The binder here is a nanobody, and the surface it covers lies on ribosome-binding factor A from [Eubacterium] brachy. That surface combines helices, strands and the loops between them, with oily side chains sitting close to charged ones. The target shown may be one domain of the full protein. Every structure and every binding outcome below comes from a computer model's prediction; none has been measured in the laboratory.

Target sequence: MGRGYRAGRLGEEIRKVASELLIHQLKDPRLMTGMVGVTGVDVSADGSYATIYMSYLPVGDMDNLNVEKAKKDVIEAMEHSKGIIKREIGKHVKIRHIPELLFKYDKSLDYGRRIDELIEQVHKDEE

Starting binder sequence: QVQLVESGGGLVQPGRSLRLSCAASGYIDIYDIMAWYRQAPGKQRELVASIISEIRIAYADSVKGRFTISRDNGKNTVYLQMNSLKPEDTAVYYCNVVYYNYWGQGTQVTVSS

In silico complex, binder last:
Amino acid sequence: MGRGYRAGRLGEEIRKVASELLIHQLKDPRLMTGMVGVTGVDVSADGSYATIYMSYLPVGDMDNLNVEKAKKDVIEAMEHSKGIIKREIGKHVKIRHIPELLFKYDKSLDYGRRIDELIEQVHKDEE
Amino acid sequence: QVQLVESGGGLVQPGRSLRLSCAASGYIDIYDIMAWYRQAPGKQRELVASIISEIRIAYADSVKGRFTISRDNGKNTVYLQMNSLKPEDTAVYYCNVVYYNYWGQGTQVTVSS
């Protein structure tokens, strides 16, 4: 029964790796138009996929900023860096196969909080 | 529960400095985006500065070179050093954890002769 618990730990480790790369190593100019973060990582039940949820906070001159284009450019930059990210995951996490990485934006705070509440309710009901 | 408390505001003359602090009562992940916002009377709340960990930092153009955001990850505290203050900086300053949308009560900064 190391099932969902193990997947949660893997997601947490992937978040750390991706966040460290964003902070220290990734230099793509498309990542510099605002504050870019990783809010969470969901790993599929079979470990085949990891969805890395991005956040984007626009900063600077809002009059000339096309936020939707900037957000799309961030996704493209992360896709361009996928190989580096996978390699770094392999160095820090002892798993046989590195998951395929998907990059998406977090939809909303309410949606994310609602999912967390459902997970907590399920755990309480199992007793 | 995570609560944010801003402090360090006050009345100062133009050209002077203030240091704002934002203390959290609970755990804030070092990879969460922390931000300072401000709201002047009759205006919309605007982003001033943001930080991830102690080193990834971005500023609004209006404060670049004058304001410095910093974070002490060991103390769950974010700071905003505000130098060369101008009357236009007069506002209530709020700190925020962006993903969780946690807000403090704010601290007033008034820059006036």

Residues are numbered sequentially along each chain, not by an antibody numbering scheme. In the starting model, CDR1 lies along a target helix: the binder's D29 and D32 pair with the target's R15, and the binder's Y31 sits among the target's K16, S19, E20 and I23. CDR2 covers the target's I23 and M35, and CDR3 reaches the target's T39, L57, D106 and L109. Each variant below is compared with the parent, meaning the best design so far. A variant predicted to bind better becomes the next parent.

### N101Q

Problem: N101 sits in CDR3, and glutamine keeps its amide but adds length. Would one anticipate the N101Q variant to bind the target less well than the parent?

Solution: No, comparable binding is predicted, and the parent stays. N101 packs against the target's L109, while Q101 holds no steady contact. The binder's R56 also loses its packing on the target's I23. The L109 contact probably contributes little, since losing it costs nothing visible.

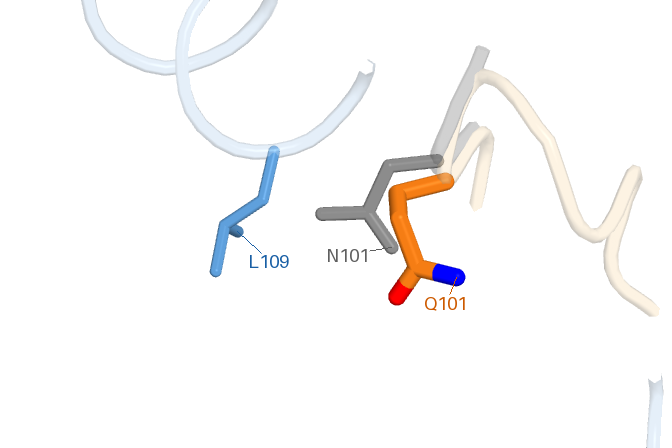
Close-up of N101Q near the target's L109, with the old side chain in gray, the new one in orange and the target in blue. In every panel, a dashed line is a polar contact in that particular model; a bond that most other predictions lack is treated as absent in the text.

### S50L

Problem: S50 is a small CDR2 residue, and leucine is larger and oily. Tag the S50L variant with one of: better, worse, tie.

Solution: Worse, by a large predicted margin, so the parent stays. S50 packs on the target's M35. With L50 the model cannot settle on a trustworthy arrangement of the two proteins, so there are no new contacts to read. One inference is that the space here is too tight for the added bulk.

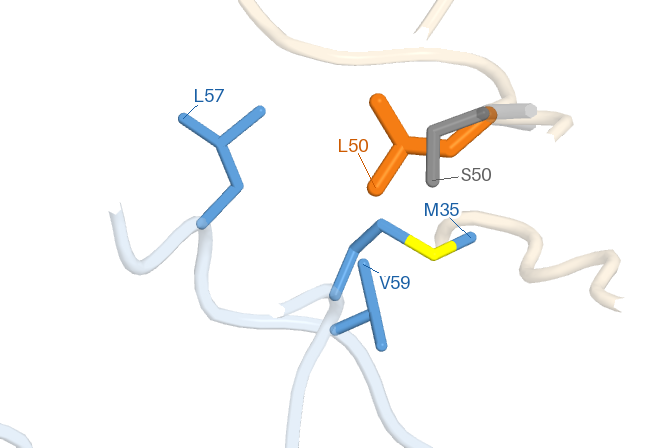
Close-up of S50L with the target's M35, L57 and V59.

### Y31V

Problem: Y31 is a CDR1 tyrosine, and valine is smaller, with neither ring nor hydroxyl. Is this a worse binder after Y31V than the parent is?

Solution: Yes, it is predicted to bind worse, and the parent stays. Y31 packs on the target's K16, S19, E20 and I23 and hydrogen-bonds to E20. V31 keeps only S19 and I23, the pose shifts, and the binder's Y99 loses its packing on the target's D106. The likely cause is that valine is too small and too nonpolar to replace what tyrosine does here.

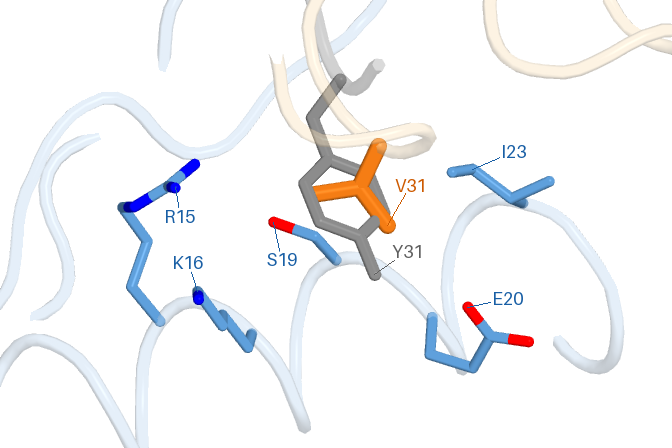
Close-up of Y31V with the target's R15, K16, S19, E20 and I23.

### A58W

Problem: A58 lies in CDR2, and tryptophan replaces its tiny side chain with a large aromatic one. Determine whether the A58W variant retains, exceeds, or falls short of the parent's binding.

Solution: It exceeds it, according to the prediction, and becomes the new parent. Both residues pack on the target's M35 and V59. The binder's I33 gains the target's S55, while I52 and R56 each lose I23. Tryptophan plausibly helps by offering more oily surface to the same two neighbors.

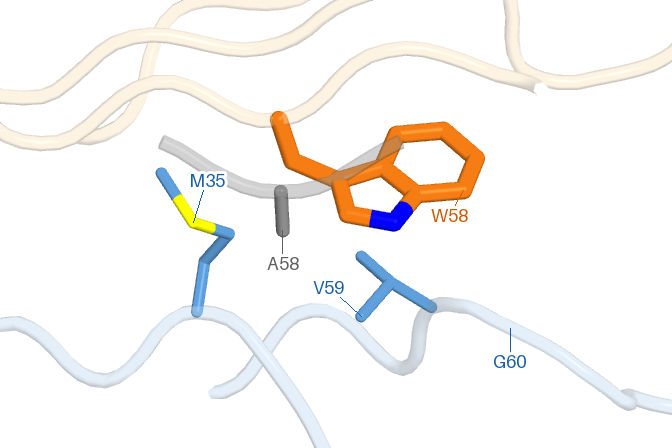
Close-up of A58W with the target's M35, V59 and G60.

### S50M

Problem: The small S50 in CDR2 is now replaced by methionine, which is long, flexible and oily. S50M: good idea or bad idea for predicted binding?

Solution: Bad idea; predicted binding drops sharply, and the parent stays. S50 again starts out packed on the target's M35, and with M50 the model once more finds no arrangement it can trust. Flexibility does not appear to rescue a larger side chain, which fits the inference that room is short.

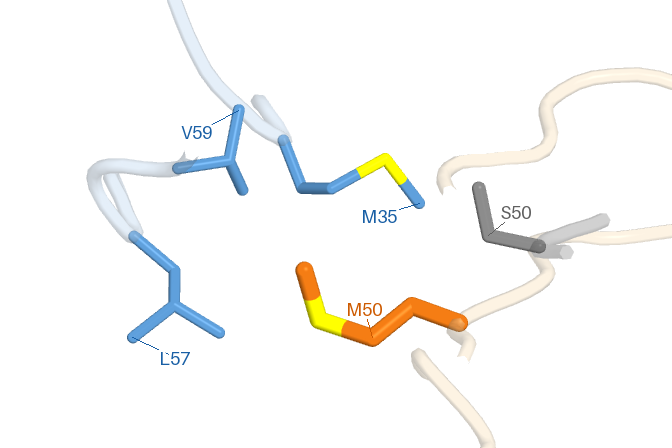
Close-up of S50M with the target's M35, L57 and V59.

### S50T

Problem: Threonine keeps serine's hydroxyl and adds just one methyl group. Would one anticipate the S50T variant to bind less well than the parent?

Solution: No, comparable binding is predicted, and the parent stays. T50 keeps the target's M35 and adds L57. Elsewhere the binder's I52 regains I23, but I33 loses L57, R56 loses M35 and Y99 loses D106. The small increase in size seems to be tolerated, with gains and losses roughly offsetting.

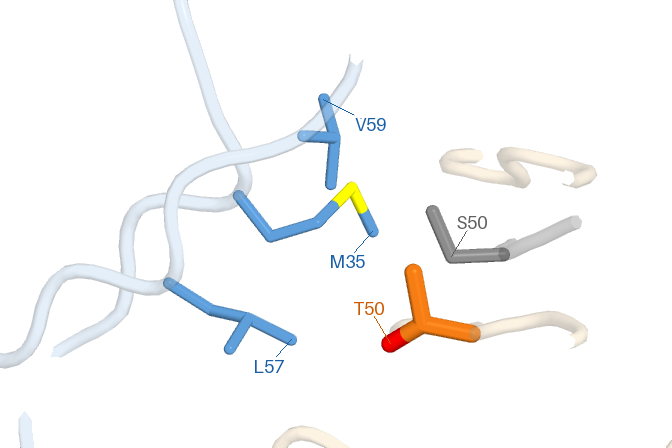
Close-up of S50T with the target's M35, L57 and V59.

### W58R

Problem: The parent's W58, in CDR2, gives way to arginine, which is also large but positively charged. Tag the W58R variant with one of: better, worse, tie.

Solution: Worse, by prediction, so the parent stays. R58 still packs on the target's M35 and V59, but the pose shifts. The binder's I52 gains I23 while I33 loses S55. Since the direct neighbors are unchanged, a reasonable inference is that a charged side chain suits these oily residues less well than an aromatic one.

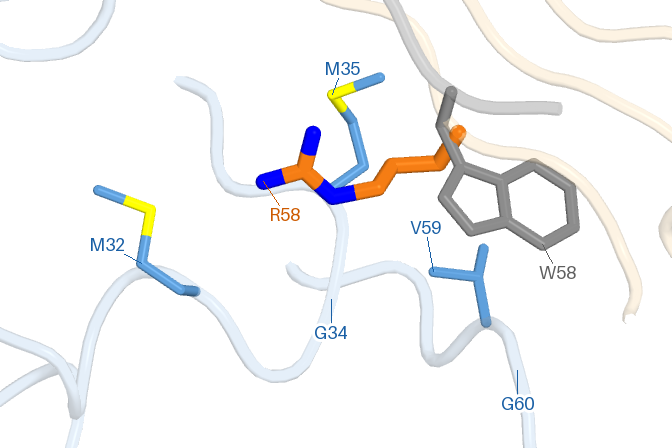
Close-up of W58R with the target's M32, G34, M35, V59 and G60.

### Y31K

Problem: Y31 in CDR1 is replaced by lysine, which is long and positively charged. Is this a worse binder after Y31K than the parent is?

Solution: Yes, the prediction is much worse binding, and the parent stays. Tyrosine's packing on the target's K16, E20 and I23 disappears, as does its hydrogen bond to E20. K31 packs on R15 and S19 instead, and the binder's Y99 loses D106. Placing a positive charge beside the target's positive R15 is a likely part of the cost.

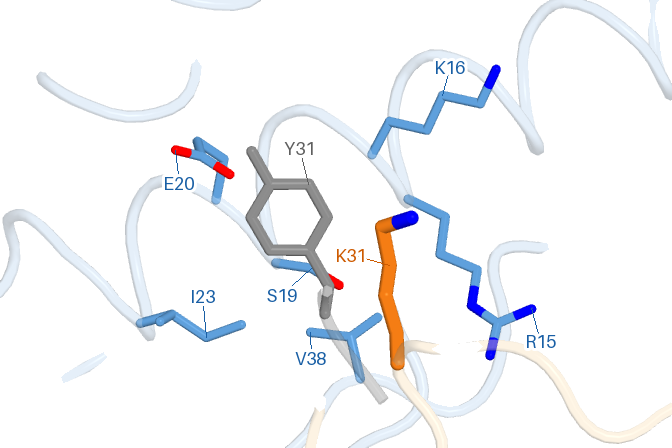
Close-up of Y31K with the target's R15, K16, S19, E20, I23 and V38.

### I52N

Problem: I52 is an oily CDR2 residue, and asparagine is polar. Determine whether the I52N variant retains, exceeds, or falls short of the parent's binding.

Solution: It falls short, by prediction, and the parent stays. I52 packs on the target's M35. N52 packs on I23 instead and hydrogen-bonds to the backbone of V36. The binder's R56 gains a hydrogen bond to the backbone of I23 and packing on M32, but I33 loses S55 and L57, and Y99 loses D106. The new polar contacts apparently do not repay the lost oily ones.

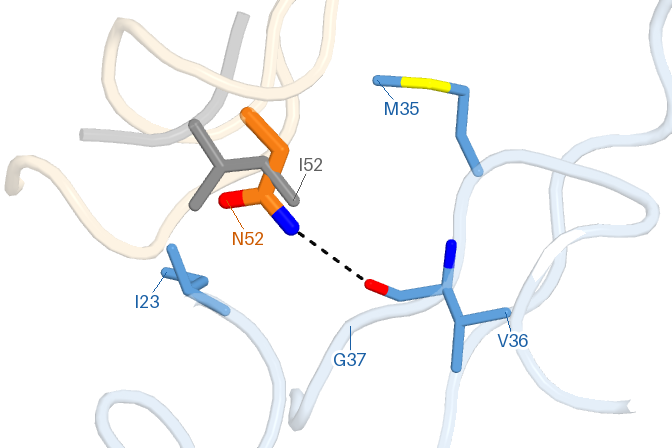
Close-up of I52N with the target's I23, M35, V36 and G37.

### I52T

Problem: Threonine is branched like isoleucine, but smaller and partly polar. I52T: good idea or bad idea for predicted binding?

Solution: Bad idea; predicted binding drops, and the parent stays. T52 makes only faint contact with the target's I23 and M35. The binder's S53 gains I23 and R56 gains M32, yet D29 loses its packing on R15, and I33 loses S55 and L57. Threonine probably offers too little oily surface here.

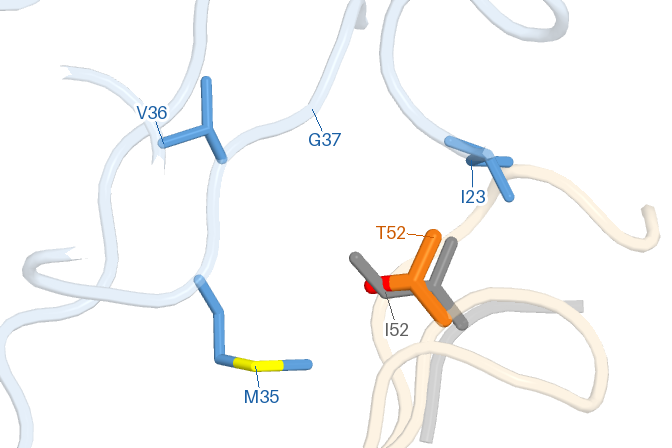
Close-up of I52T with the target's I23, M35, V36 and G37.

### Y99D

Problem: Y99 in CDR3 is replaced by aspartate, trading a large aromatic for a short negative charge. Would one anticipate the Y99D variant to bind less well than the parent?

Solution: No; better binding is predicted, and this variant becomes the new parent. Y99 packs on the target's T39, S55 and D106 and hydrogen-bonds to D106, whereas D99 only grazes S55, Y56 and S108. The binder's I52 gains I23, while D29 loses its packing on R15 and R56 loses M35. These contacts do not explain the improvement.

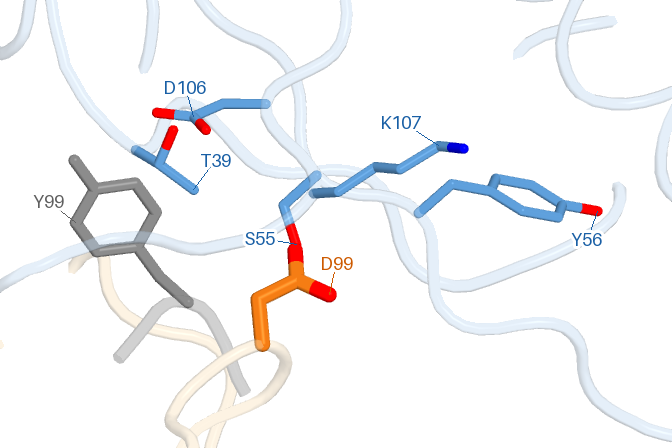
Close-up of Y99D with the target's T39, S55, Y56, D106 and K107, the old binder laid onto the new pose.

### Y27N

Problem: Y27 lies in CDR1, and asparagine is smaller and polar. Tag the Y27N variant with one of: better, worse, tie.

Solution: Tie, by prediction, so the parent stays. Y27 packs on the target's I115, and N27 has no steady contact with the target. The tyrosine side chain appears to add little at this position.

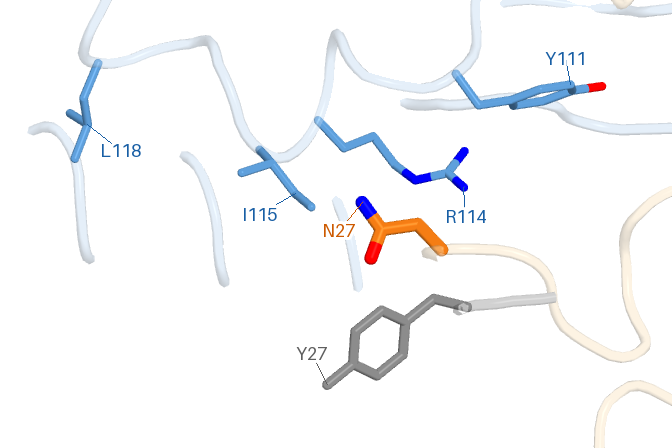
Close-up of Y27N with the target's Y111, R114, I115 and L118.

### D32I

Problem: D32 is a negatively charged CDR1 residue, and isoleucine is oily and uncharged. Is this a worse binder after D32I than the parent is?

Solution: No, it is predicted to bind better and becomes the new parent. D32 forms salt bridges with the target's R15 and R114 and packs on Y111. I32 gives these up and packs on L118 and I119. The pose shifts too: the backbone of the binder's Q1 hydrogen-bonds to D116, V2 packs on I119, and D29 and L118 pair backbone to backbone. Matching an oily side chain to oily neighbors is a plausible reason, though the shift may matter as much.

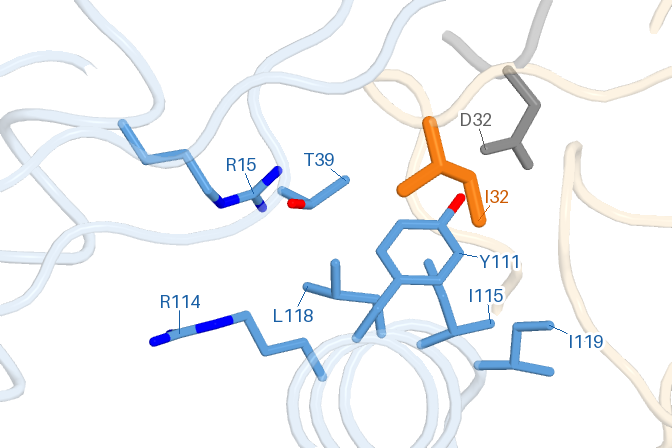
Close-up of D32I with the target's R15, T39, Y111, R114, I115, L118 and I119.

### W58K

Problem: W58 in CDR2 is replaced by lysine, a flexible, positively charged residue. Determine whether the W58K variant retains, exceeds, or falls short of the parent's binding.

Solution: It falls far short, by prediction, and the parent stays. W58 packs on the target's V59. K58 packs on G34, M35 and V59 and hydrogen-bonds to the backbone of M32, but the pose shifts. The binder's L47, R56 and D99 pick up contacts, while D29 and I32 both lose L118. More local contacts do not mean better predicted binding here; lysine's charge probably suits this oily spot poorly.

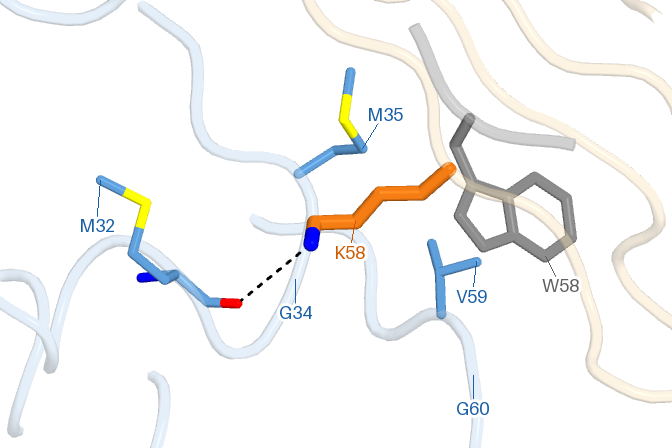
Close-up of W58K with the target's M32, G34, M35, V59 and G60.

### D29M

Problem: D29 is a CDR1 aspartate, and methionine is longer, oily and uncharged. D29M: good idea or bad idea for predicted binding?

Solution: Bad idea; predicted binding drops, and the parent stays. D29 forms a salt bridge with the target's R15, pairs backbone to backbone with L118 and packs on it, despite lying near the like-charged E12. M29 keeps only the packing on L118. The binder's S53 gains I23, but I32 loses I119. Loss of the charge pairing with R15 is a likely contributor.

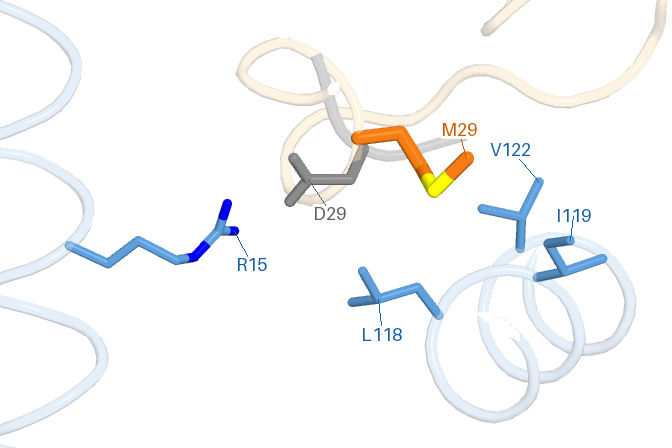
Close-up of D29M with the target's R15, L118, I119 and V122.

### S50F

Problem: S50 in CDR2 is replaced by phenylalanine, which is bulky and aromatic. Would one anticipate the S50F variant to bind less well than the parent?

Solution: Yes, much weaker binding is predicted, and the parent stays. F50 packs on the target's M35 and V59, one neighbor more than S50 has. But the pose shifts: V98 gains M35 and D99 gains T39, while Q1 loses D116, V2 loses I119 and D29 loses its backbone pairing with L118. The bulk probably pushes the binder out of its better arrangement.

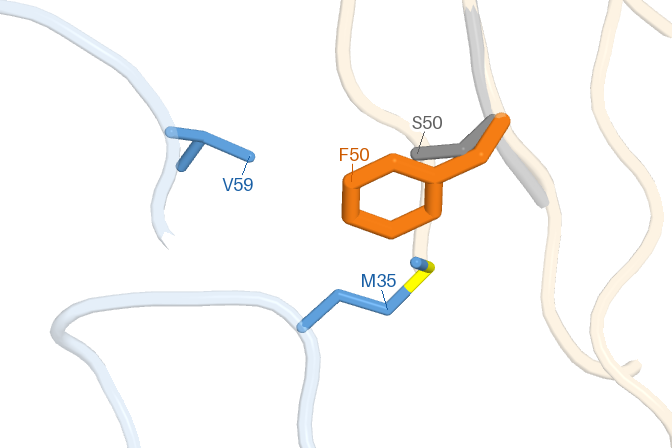
Close-up of S50F with the target's M35 and V59, the old binder laid onto the new pose.

### Y31I

Problem: Y31 in CDR1 is replaced by isoleucine, which is oily but has no ring or hydroxyl. Tag the Y31I variant with one of: better, worse, tie.

Solution: Worse, by a large predicted margin, so the parent stays. Y31's packing on the target's K16, E20 and I23 goes, along with the hydrogen bond to E20; I31 packs on S19 and V38. The binder's D29 loses both its backbone pairing with L118 and its packing there, and I32 loses L118 as well. An oily side chain alone seems unable to stand in for tyrosine.

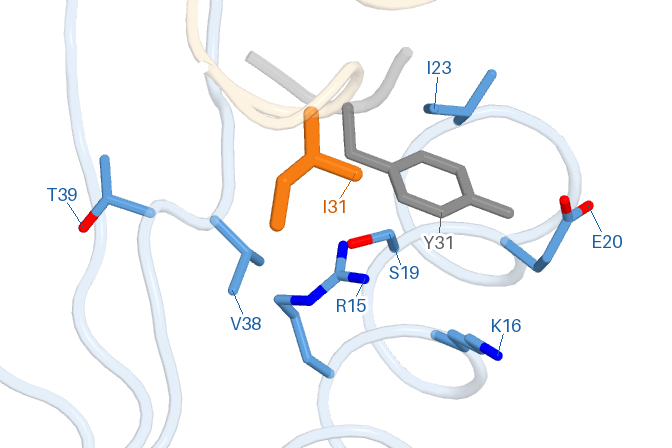
Close-up of Y31I with the target's R15, K16, S19, E20, I23, V38 and T39.

### The best design

The last parent standing carries A58W, Y99D and D32I, and is predicted to bind far better than the starting design.

Final binder sequence: QVQLVESGGGLVQPGRSLRLSCAASGYIDIYIIMAWYRQAPGKQRELVASIISEIRIWYADSVKGRFTISRDNGKNTVYLQMNSLKPEDTAVYYCNVVDYNYWGQGTQVTVSS

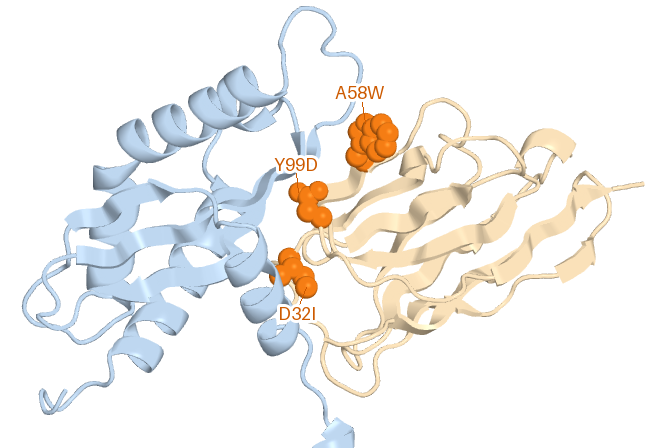
The whole final complex, with the target in pale blue, the binder in pale orange, and the side chains that differ from the start as orange spheres.

### What this target wants from a binder

The predictions favor a CDR1 that keeps tyrosine at 31, beside the target's K16, S19, E20 and I23. Valine, isoleucine and lysine all lose ground there, though these variants cannot separate the value of the ring from that of the hydroxyl. Next to it, aspartate at 29 suits the target's R15 better than methionine does, and isoleucine at 32 suits L118 and I119 better than aspartate does, with the caveat that the pose moves too.

In CDR2, position 50 wants a small side chain: serine and threonine are predicted to be equivalent, while leucine, methionine and phenylalanine all cost a great deal. Position 52 wants an oily residue facing I23 and M35, since asparagine and threonine both weaken predicted binding. Position 58 favors tryptophan near M35 and V59, over alanine and over the positively charged arginine and lysine.

In CDR3, aspartate at 99 is favored over tyrosine for reasons the contacts leave open. Positions 27 and 101 tolerate the single substitution tried at each, so they look like places where change is cheap.

What to avoid, then, is bulk at 50, polar side chains at 52, and positive charge at 31 or 58. Counting contacts is also a poor guide: lysine at 58 and phenylalanine at 50 both touch more of the target than the residues they replace, and both are predicted to bind far worse.